# Tuning a nanobody against a Pseudomonas immunity protein

Our target is immunity protein 50 of a polymorphic toxin system from Pseudomonas. The site is mostly a face of beta strands, bordered by loops and a little helix, with a mix of charged, small and aromatic residues.

Here is the target sequence: MKHWNDLDGTIFFNKLFKQPVEIGKAYIHSLRIENDNNDLGIGFDIPEFPECLPEKWKDKGYNACRIGLTCSEISDLKIINLPIREVFLITIKQENEYFFLAAKSKNASIEFKTRWLSLSGPSVYMNCPGPEDYDWSDEI

And here is our starting nanobody: QVQLQESGGGLVQAGGSLRLSCAVSGIDVGETLNYWYRQAPGKQRELVAIISQEGGTQYADSAKGRFTISRDNTKNTVYLQMDNLKPEDTAVYYCNAKLFYLSYWGQGTQVTVSS

The two are predicted to dock like this:
Amino acid sequence: MKHWNDLDGTIFFNKLFKQPVEIGKAYIHSLRIENDNNDLGIGFDIPEFPECLPEKWKDKGYNACRIGLTCSEISDLKIINLPIREVFLITIKQENEYFFLAAKSKNASIEFKTRWLSLSGPSVYMNCPGPEDYDWSDEI
Amino acid sequence: QVQLQESGGGLVQAGGSLRLSCAVSGIDVGETLNYWYRQAPGKQRELVAIISQEGGTQYADSAKGRFTISRDNTKNTVYLQMDNLKPEDTAVYYCNAKLFYLSYWGQGTQVTVSS
């Protein structure tokens, strides 16, 4: 898969950007694992910011964009060296009825297989970076 | 506070029908992904059905053709219609709502299908 726009759940997302948004860099701010039902949620920032803002978001000083992924019927989950404040490179490959997600940073990784994959968002907020925060220009 | 509450479970003969309801408060179900899961004793919890924000539905193979998930946004309620029930459908059924990366659960309702 090449663009976030290619996922299910993207009708609202598609309205907010003039061009398709490539899957690539992300900062993972939250990870939810539900072991009872093999479900995984990822919350992350992307470096892109919506160009076609709804009225309620205009002129508020918002500078950061978040999306979520809901992954159902996951398997083969591997997590190395989390938590970490680094930029990840996200890849999603679709094969038959399944998706293979990999998120890799300089020092960390997340990999898993999922049957169902849905995008939520985006949402926007005012980010105030601290001294230990990631930089979108960081080497991966 | 977000709360989900299932109802409509019970004992039913094989071949019968039940309709489960999931009443939701604290969030708008129209903005969520909604799920039904089930868990039989000694088995893993399994996905039964999904309804998207847009109303698209997906079903586990065991449920296709017999179960129907639906949502009423004005009542803020999610439903599972279960037809042609079989003893292997006996389980605790849970509703679940996801908003972004967040996940909210009901307490579960027992469905028992006798042969």
């Amino acid at each position: 898969m090449k663009h976030w726009n290619d996922l299910d759940g993207t009708i609202f997302f598609n309205k907010l950007f003039k061009q398709p948004v490539e899957i690539g860099k992300a900062y993972i701010h939250s990870l939810r694992i539900e072991n009872d039902n093999n479900d995984l949620g990822i919350g992350f920032d992307i470096p892109e910011f919506p160009e076609c803002l709804p009225e309620k978001w205009k002129d508020k000083g918002y500078n950061a964009c978040r999306i979520g992924l809901t992954c159902s019927e996951i398997s083969d989950l591997k997590i190395i060296n989390l938590p970490i404040r680094e930029v990840f490179l996200i890849t999603i490959k679709q094969e038959n009825e399944y998706f293979f997600l990999a998120a890799k940073s300089k020092n960390a990784s997340i990999e898993f297989k999922t049957r169902w994959l849905s995008l939520s968002g985006p949402s926007v907020y005012m980010n105030c970076p601290g001294p230990e925060d990631y930089d979108w220009s960081d080497e991966i | 506070q977000v709360q989900l509450q299932e109802s409509g479970g019970g004992l039913v003969q094989a071949g019968g029908s039940l309709r489960l309801s999931c009443a939701v408060s604290g969030i708008d179900v129209g903005e969520t992904l909604n799920y039904w899961y089930r868990q039989a004793p000694g088995k893993q919890r399994e996905l039964v059905a999904i309804i998207s924000q847009e109303g698209g539905t997906q079903y586990a193979d065991s449920a296709k053709g017999r179960f129907t998930i639906s949502r009423d946004n004005t009542k803020n309620t999610v439903y599972l219609q279960m037809d042609n029930l079989k003893p292997e459908d006996t389980a605790v059924y849970y509703c679940n709502a996801k908003l972004f990366y967040l996940s909210y659960w009901g307490q579960g309702t027992q469905v028992t299908v006798s042969s």

We number each chain sequentially, without an antibody numbering scheme. All structures and binding effects here are computed predictions, not measurements. Each design is made from the best one so far, which we call the reference, beginning with the starting nanobody.

## 1. Positions 33 and 102

Introduced into the binder, leucine 33 to tyrosine and leucine 102 to phenylalanine lower the predicted affinity. In the reference, Leu33 in CDR1 rests on the target's Thr70 and Ser118, while Leu102 in CDR3 only grazes target Arg32. The larger rings may fit poorly, but the variant has no reliable pose to inspect. We keep both leucines.

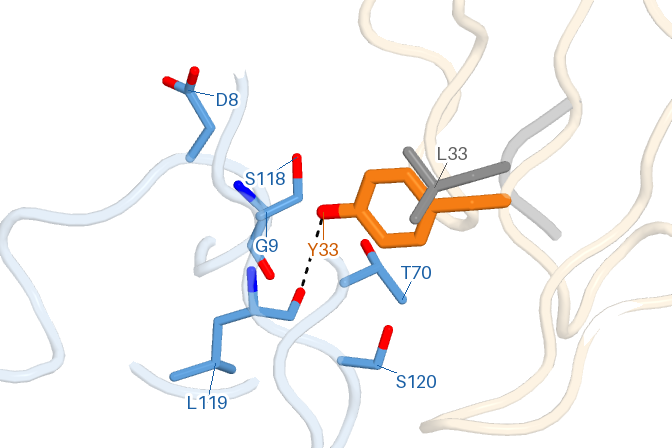
Leucine 33 to tyrosine, with the old side chain gray, the new one orange, and target residues including Thr70 and Ser118 blue. Throughout, dashed lines are the polar contacts of just the one model drawn; the description keeps to bonds found in a majority of the models.

## 2. Positions 58 and 98

Here we examine glutamine 58 to leucine with lysine 98 to asparagine. Predicted binding is diminished. Gln58 in CDR2 lies against target Trp116, and Lys98 in CDR3 forms a salt bridge with target Asp39. The variant's placement is uncertain, but neutral asparagine cannot keep that charge pair, a plausible cost.

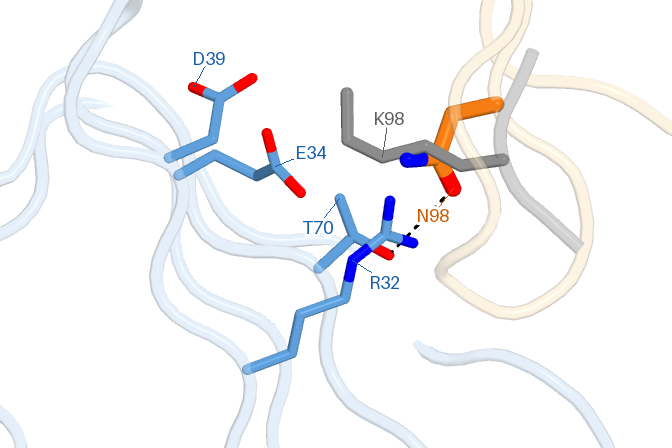
Lysine 98 to asparagine, near target Asp39 and Thr70.

## 3. Positions 101 and 103

With tyrosine 101 to threonine and serine 103 to glutamine, modelled binding strength seems lower than for the reference. Both sit in CDR3, where Tyr101 touches the target's His29 and Gly43, and Ser103 hydrogen-bonds to target Glu34. We shrink one side chain and lengthen the other, and cannot tell which does the harm.

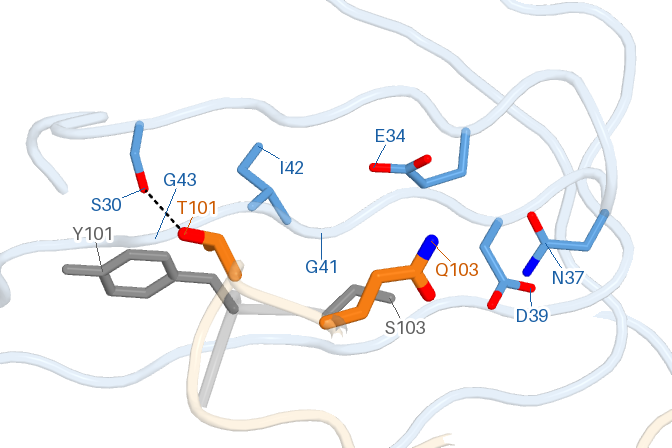
Tyrosine 101 to threonine and serine 103 to glutamine, with target Ser30, Glu34 and Gly43.

## 4. Positions 58 and 102

In this design, glutamine 58 to glutamate and leucine 102 to methionine are predicted to make the binder less sticky. The original residues meet target Trp116 and, marginally, Arg32. No dependable pose emerges, though a negative charge near target Asp8 could be unwelcome. Our starting nanobody remains the reference.

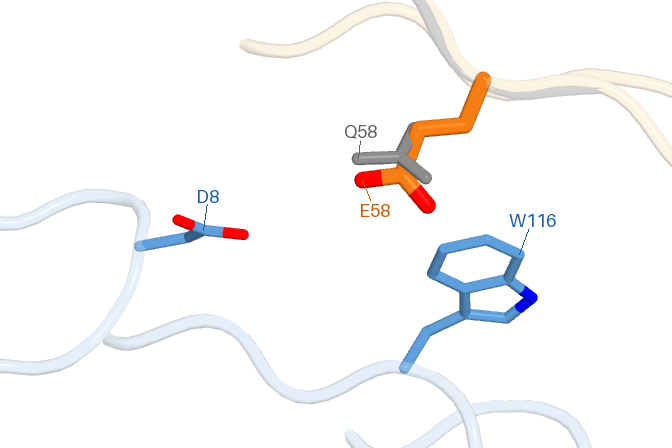
Glutamine 58 to glutamate, overlaid on the reference pose beside target Asp8 and Trp116.

## 5. Positions 52 and 101

The computed verdict on serine 52 to leucine with tyrosine 101 to glutamate is strongly affinity-enhancing. In CDR2, Ser52 has no consistent partner, whereas Leu52 reaches target Asp8. Glu101 keeps the backbone hydrogen bond to target Arg32, adds a hydrogen bond to target Ser30, and lies along the strand from Gly41 to Gly43.

Elsewhere, the binder's Tyr35 and Gln58 gain hydrogen bonds to target Thr70 and Asp8, respectively, while binder Phe100 loses its backbone bond to Thr70. The interface seems to settle differently, and neither replacement can claim sole credit. This becomes our reference.

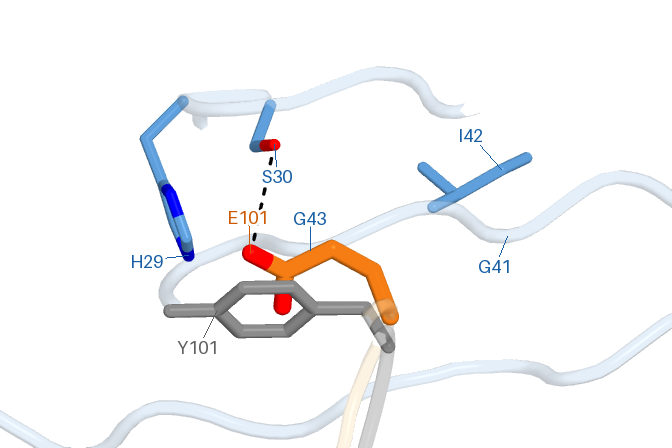
Tyrosine 101 to glutamate, with target His29, Ser30 and Gly41 through Gly43.

## 6. Positions 35 and 52

Put into this reference, tyrosine 35 to tryptophan and leucine 52 to valine severely compromise predicted affinity. In CDR1, Trp35 touches target Ser72 but lacks tyrosine's hydrogen bond to Thr70. The shorter Val52 meets target Gly9 instead of Asp8. A new salt bridge from binder Glu54 to target Lys15 apparently cannot compensate, and we drop the pair.

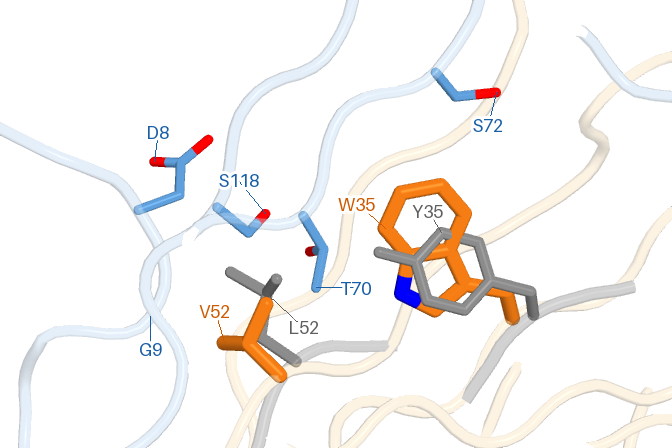
Leucine 52 to valine and tyrosine 35 to tryptophan, with target Asp8, Gly9, Thr70 and Ser72.

## 7. Position 98

Now we examine lysine 98 to asparagine alone. Modelled binding is greatly diminished. Lys98 pairs with target Asp39 and leans on Thr70, and without it the binder cannot be placed reliably. This time we can blame one replacement: asparagine probably lacks both the charge and the reach this position needs.

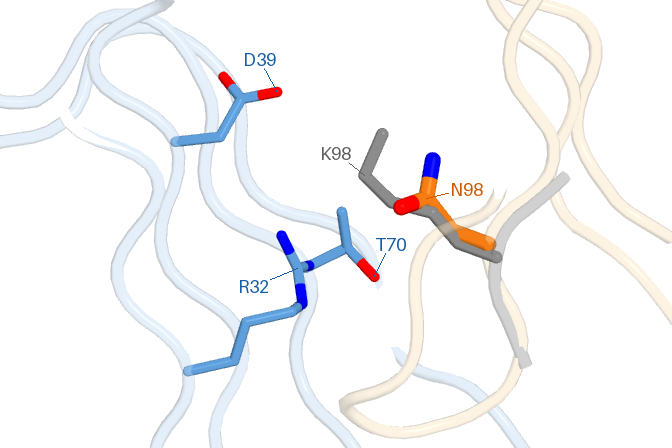
Lysine 98 to asparagine, among target Arg32, Asp39 and Thr70.

## 8. Positions 52 and 103

For leucine 52 to lysine with serine 103 to aspartate, computed binding strength falls far below the reference. Leu52 normally touches target Asp8, and Ser103 bonds to target Glu34. Aspartate would put one acid beside another, so repulsion is a reasonable guess, although the new contacts are unresolved.

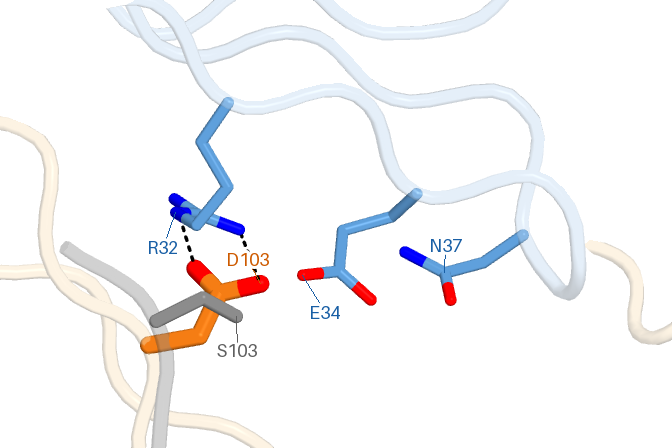
Serine 103 to aspartate, beside target Arg32, Glu34 and Asn37.

## 9. Positions 54 and 101

Here, glutamate 54 to serine and glutamate 101 to tyrosine render the binder much less sticky in the prediction. Glu54 in CDR2 bonds to the backbone of target Gly9 and touches Ile11, while Glu101 bonds to target Ser30. The variant finds no convincing pose. Restoring tyrosine hints that Glu101 matters, but the second replacement clouds that reading.

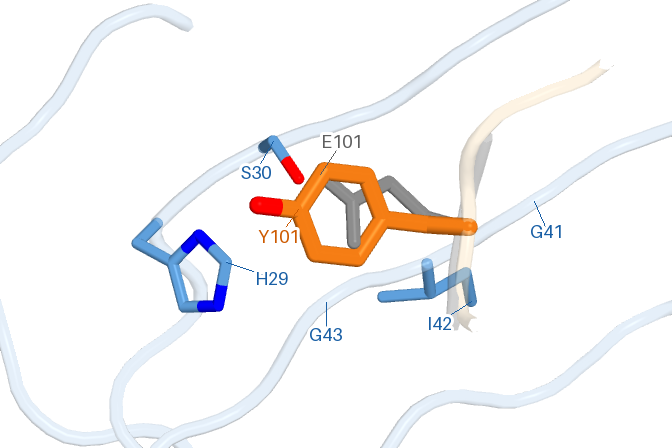
Glutamate 101 to tyrosine, near target His29, Ser30 and Gly43.

## 10. Positions 54 and 101

Glutamate 54 to aspartate with glutamate 101 to tryptophan is predicted to be strongly affinity-reducing. Asp54 retains target Ile11 but lets go of Gly9. Trp101 covers the same target residues as glutamate, plus His29, yet makes no hydrogen bond to Ser30. Extra bulk may be a poor substitute for that polar bond. Both glutamates stay.

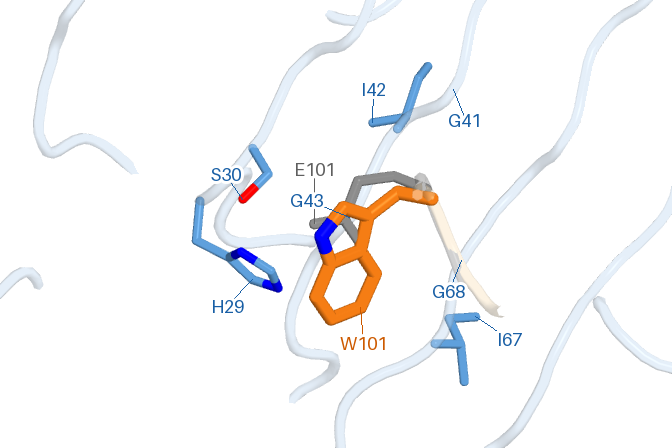
Glutamate 101 to tryptophan, with target His29, Ser30 and Gly41 through Gly43.

## 11. Positions 35 and 103

Introduced together, tyrosine 35 to histidine and serine 103 to arginine give a much poorer expected affinity. We remove two hydroxyl-bearing residues that bond to the target's Thr70 and Glu34, respectively. Histidine may be too short and arginine too long, but we have no trustworthy pose to check.

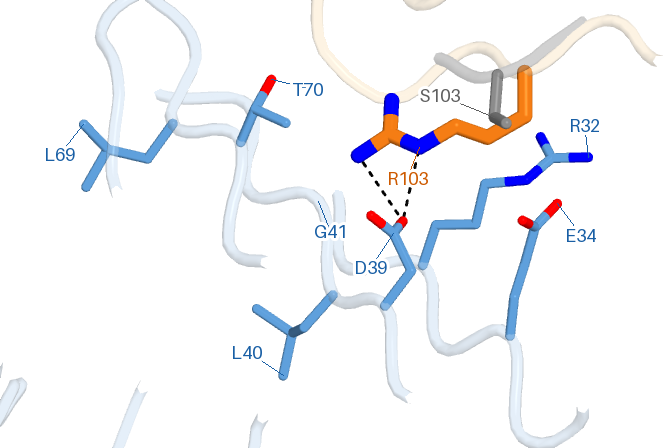
Serine 103 to arginine, near target Arg32, Glu34 and Asp39.

## 12. Positions 52 and 103

Next we consider leucine 52 to phenylalanine with serine 103 to arginine. Predicted binding drops sharply. Both side chains grow, one beside target Asp8 and the other beside target Arg32 and Glu34. Crowding is possible, although the variant's geometry is too uncertain to show it. The reference stands.

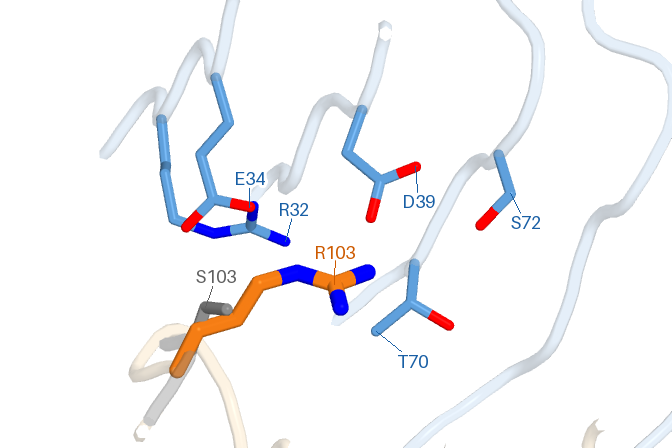
Serine 103 to arginine, overlaid on the reference pose with target Arg32, Glu34 and Asp39.

## 13. Position 58

Modelled binding strength for the glutamine 58 to lysine variant is higher than for the reference. Lysine still lies against target Trp116, and the hydrogen bond to target Asp8 becomes a salt bridge. Binder Gln53 also gains a bond to the backbone of target Leu119, while binder Glu54 releases target Gly9.

Lysine probably serves both neighbors, offering its hydrocarbon stem to the ring and its charge to the acid. That fits the earlier paired losses with leucine and glutamate here. We carry Lys58 forward.

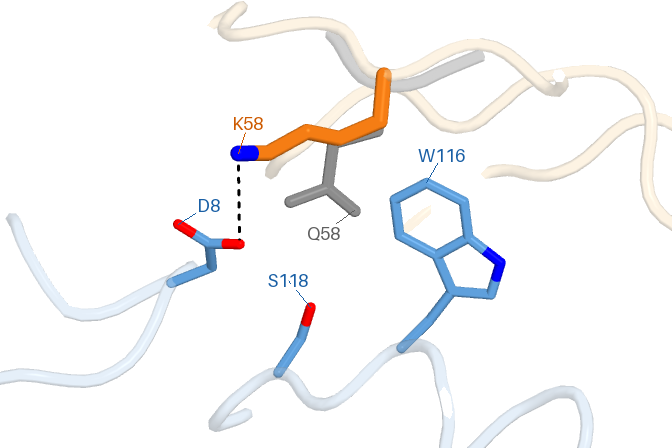
Glutamine 58 to lysine, with target Asp8, Trp116 and Ser118.

## 14. Position 100

In this design, phenylalanine 100 to valine is expected to leave the binder far less sticky. Phe100 in CDR3 spreads over target Ile67 and the stretch from Ser120 to Ser123. Valine preserves the backbone hydrogen bond to Ser120 but loses that packing, and hydrogen bonds elsewhere disappear, including binder Glu101's to target Ser30. The ring may help seat the whole loop, and we keep it.

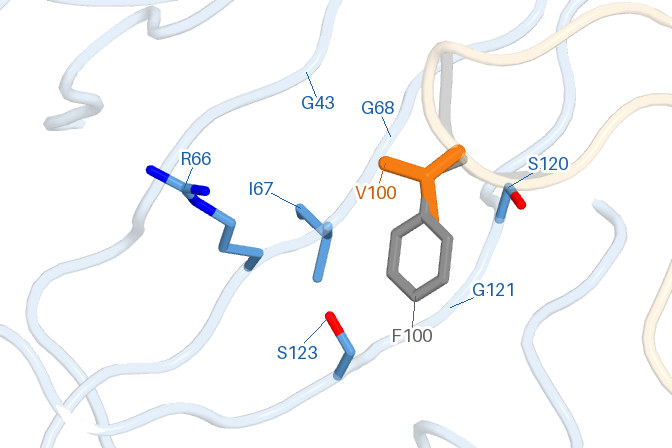
Phenylalanine 100 to valine, with target Ile67, Ser120, Gly121 and Ser123.

## 15. Positions 52 and 54

The computed call for leucine 52 to aspartate with glutamate 54 to leucine is a large loss of affinity. Leu54 still touches target Ile11, but Asp52 no longer holds on to target Asp8, perhaps because like charges repel. Between the two replacements, Gln53 loses its bond to target Leu119. We discard both.

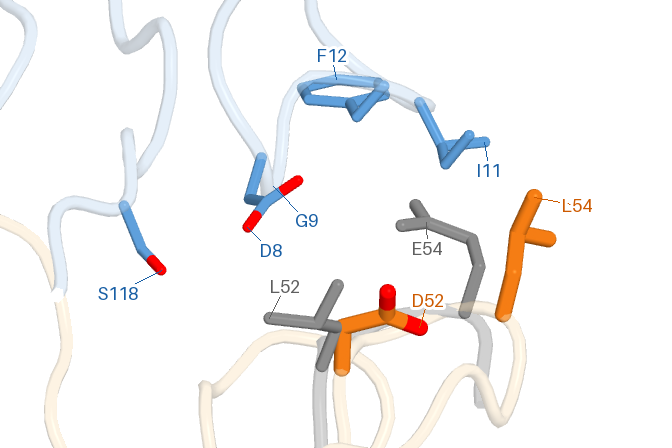
Glutamate 54 to leucine and leucine 52 to aspartate, near target Asp8, Gly9 and Ile11.

## 16. Positions 53 and 103

Built into the binder, glutamine 53 to asparagine and serine 103 to arginine greatly weaken predicted affinity. The shorter Asn53 misses the backbone of target Leu119. Arg103 gains a salt bridge to target Asp39 but abandons Arg32 and Glu34, and the binder's Tyr35 and Tyr37 lose their bonds to target Thr70 and Ser72. One new charge pair seems unable to repay those losses, so the reference is unchanged.

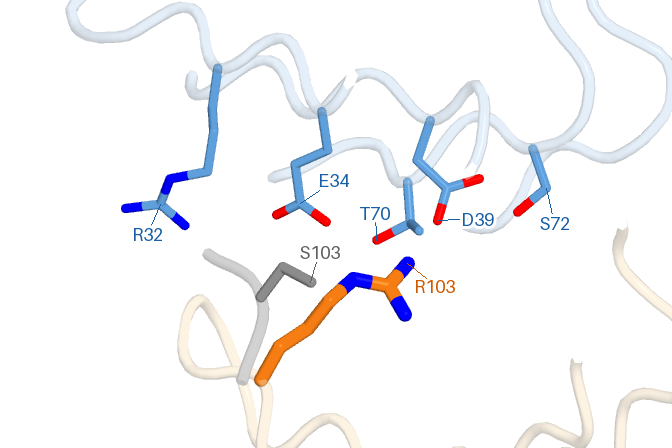
Serine 103 to arginine, with target Glu34, Asp39, Thr70 and Ser72.

## 17. Positions 54 and 56

Here we examine glutamate 54 to aspartate with glycine 56 to lysine. Predicted binding is enhanced. Asp54 maintains the contact with target Ile11. Gly56 has no regular partner, whereas Lys56 gives CDR2 another salt bridge to target Asp8. Binder Gln53 also picks up a bond to the backbone of target Gly9. The lysine is a tempting explanation, but neither replacement is tested alone. Both enter the reference.

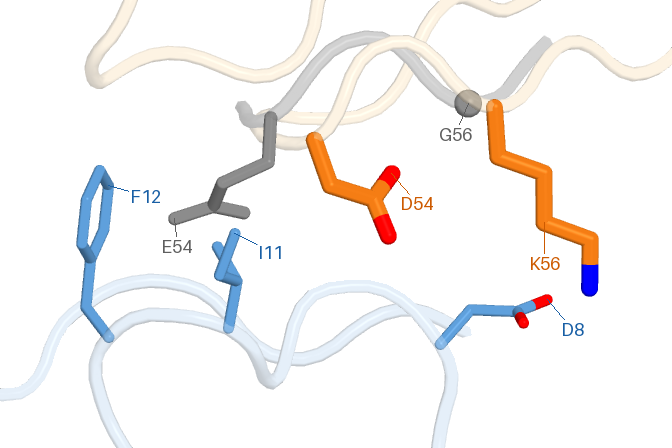
Glutamate 54 to aspartate and glycine 56 to lysine, with target Asp8, Ile11 and Phe12.

## 18. Positions 30 and 100

With glycine 30 to glutamate and phenylalanine 100 to asparagine, computed binding strength is far lower than for the reference. Position 30 in CDR1 only brushes target Phe12 either way. Asn100 keeps the backbone bond to target Ser120 but loses the ring's packing, and binder Glu101 again loses its bond to target Ser30. The resemblance to the valine design points toward position 100. We keep neither replacement.

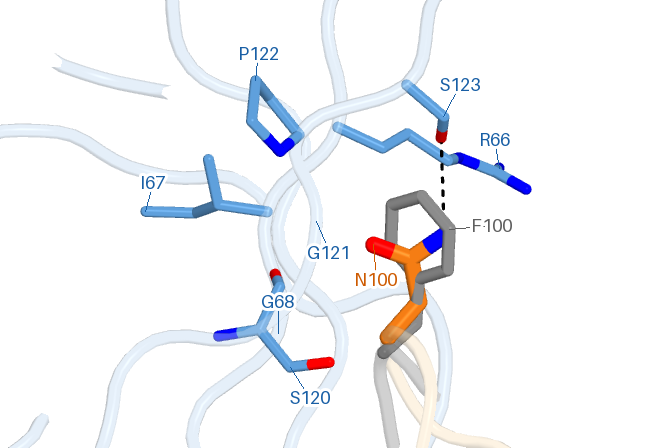
Phenylalanine 100 to asparagine, with target Ile67 and Ser120 through Ser123.

## What this target wants

The best binder overall is design 17, predicted to bind far better than our start. It carries serine 52 to leucine, glutamate 54 to aspartate, glycine 56 to lysine, glutamine 58 to lysine and tyrosine 101 to glutamate.

Here is its sequence: QVQLQESGGGLVQAGGSLRLSCAVSGIDVGETLNYWYRQAPGKQRELVAIILQDGKTKYADSAKGRFTISRDNTKNTVYLQMDNLKPEDTAVYYCNAKLFELSYWGQGTQVTVSS

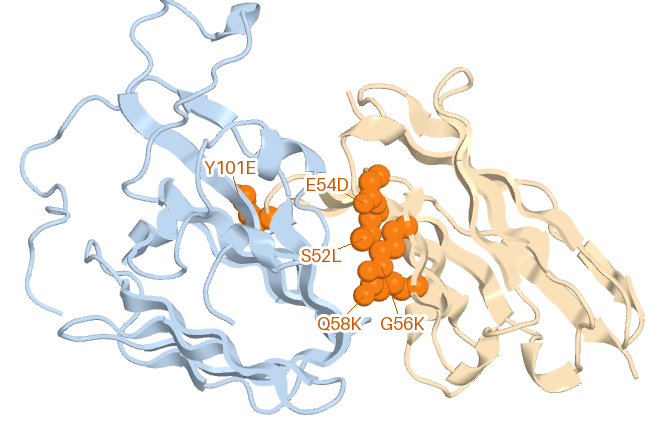
The final complex, with the target pale blue, the binder pale orange, and side chains that differ from the start as orange spheres.

The predictions favor well-placed positive charges facing the target's acidic residues: binder Lys98 at Asp39, and binder Lys58, probably helped by Lys56, at Asp8. They also favor the aromatic ring of binder Phe100 over target Ile67 and Gly121 to Ser123. Our evidence is cleanest for positions 58, 98 and 100, each changed alone.

Paired replacements suggest the binder's other preferences: leucine at 52, and hydrogen-bonding side chains of suitable length in Tyr35, Gln53, Glu101 and Ser103. The binder's Leu47 and Ile50 cover target Trp116, and its framework residues Tyr37, Arg45 and Trp105 meet target Asn37, although we never vary them.

On the same predictions, we should avoid shrinking binder position 100 or removing the charge at 98. More tentatively, we should avoid acids at 52, 58 and 103, which face acids on the target, and bulky residues at 101 and 103. A new salt bridge appears to help when most of the surrounding packing and hydrogen bonds survive.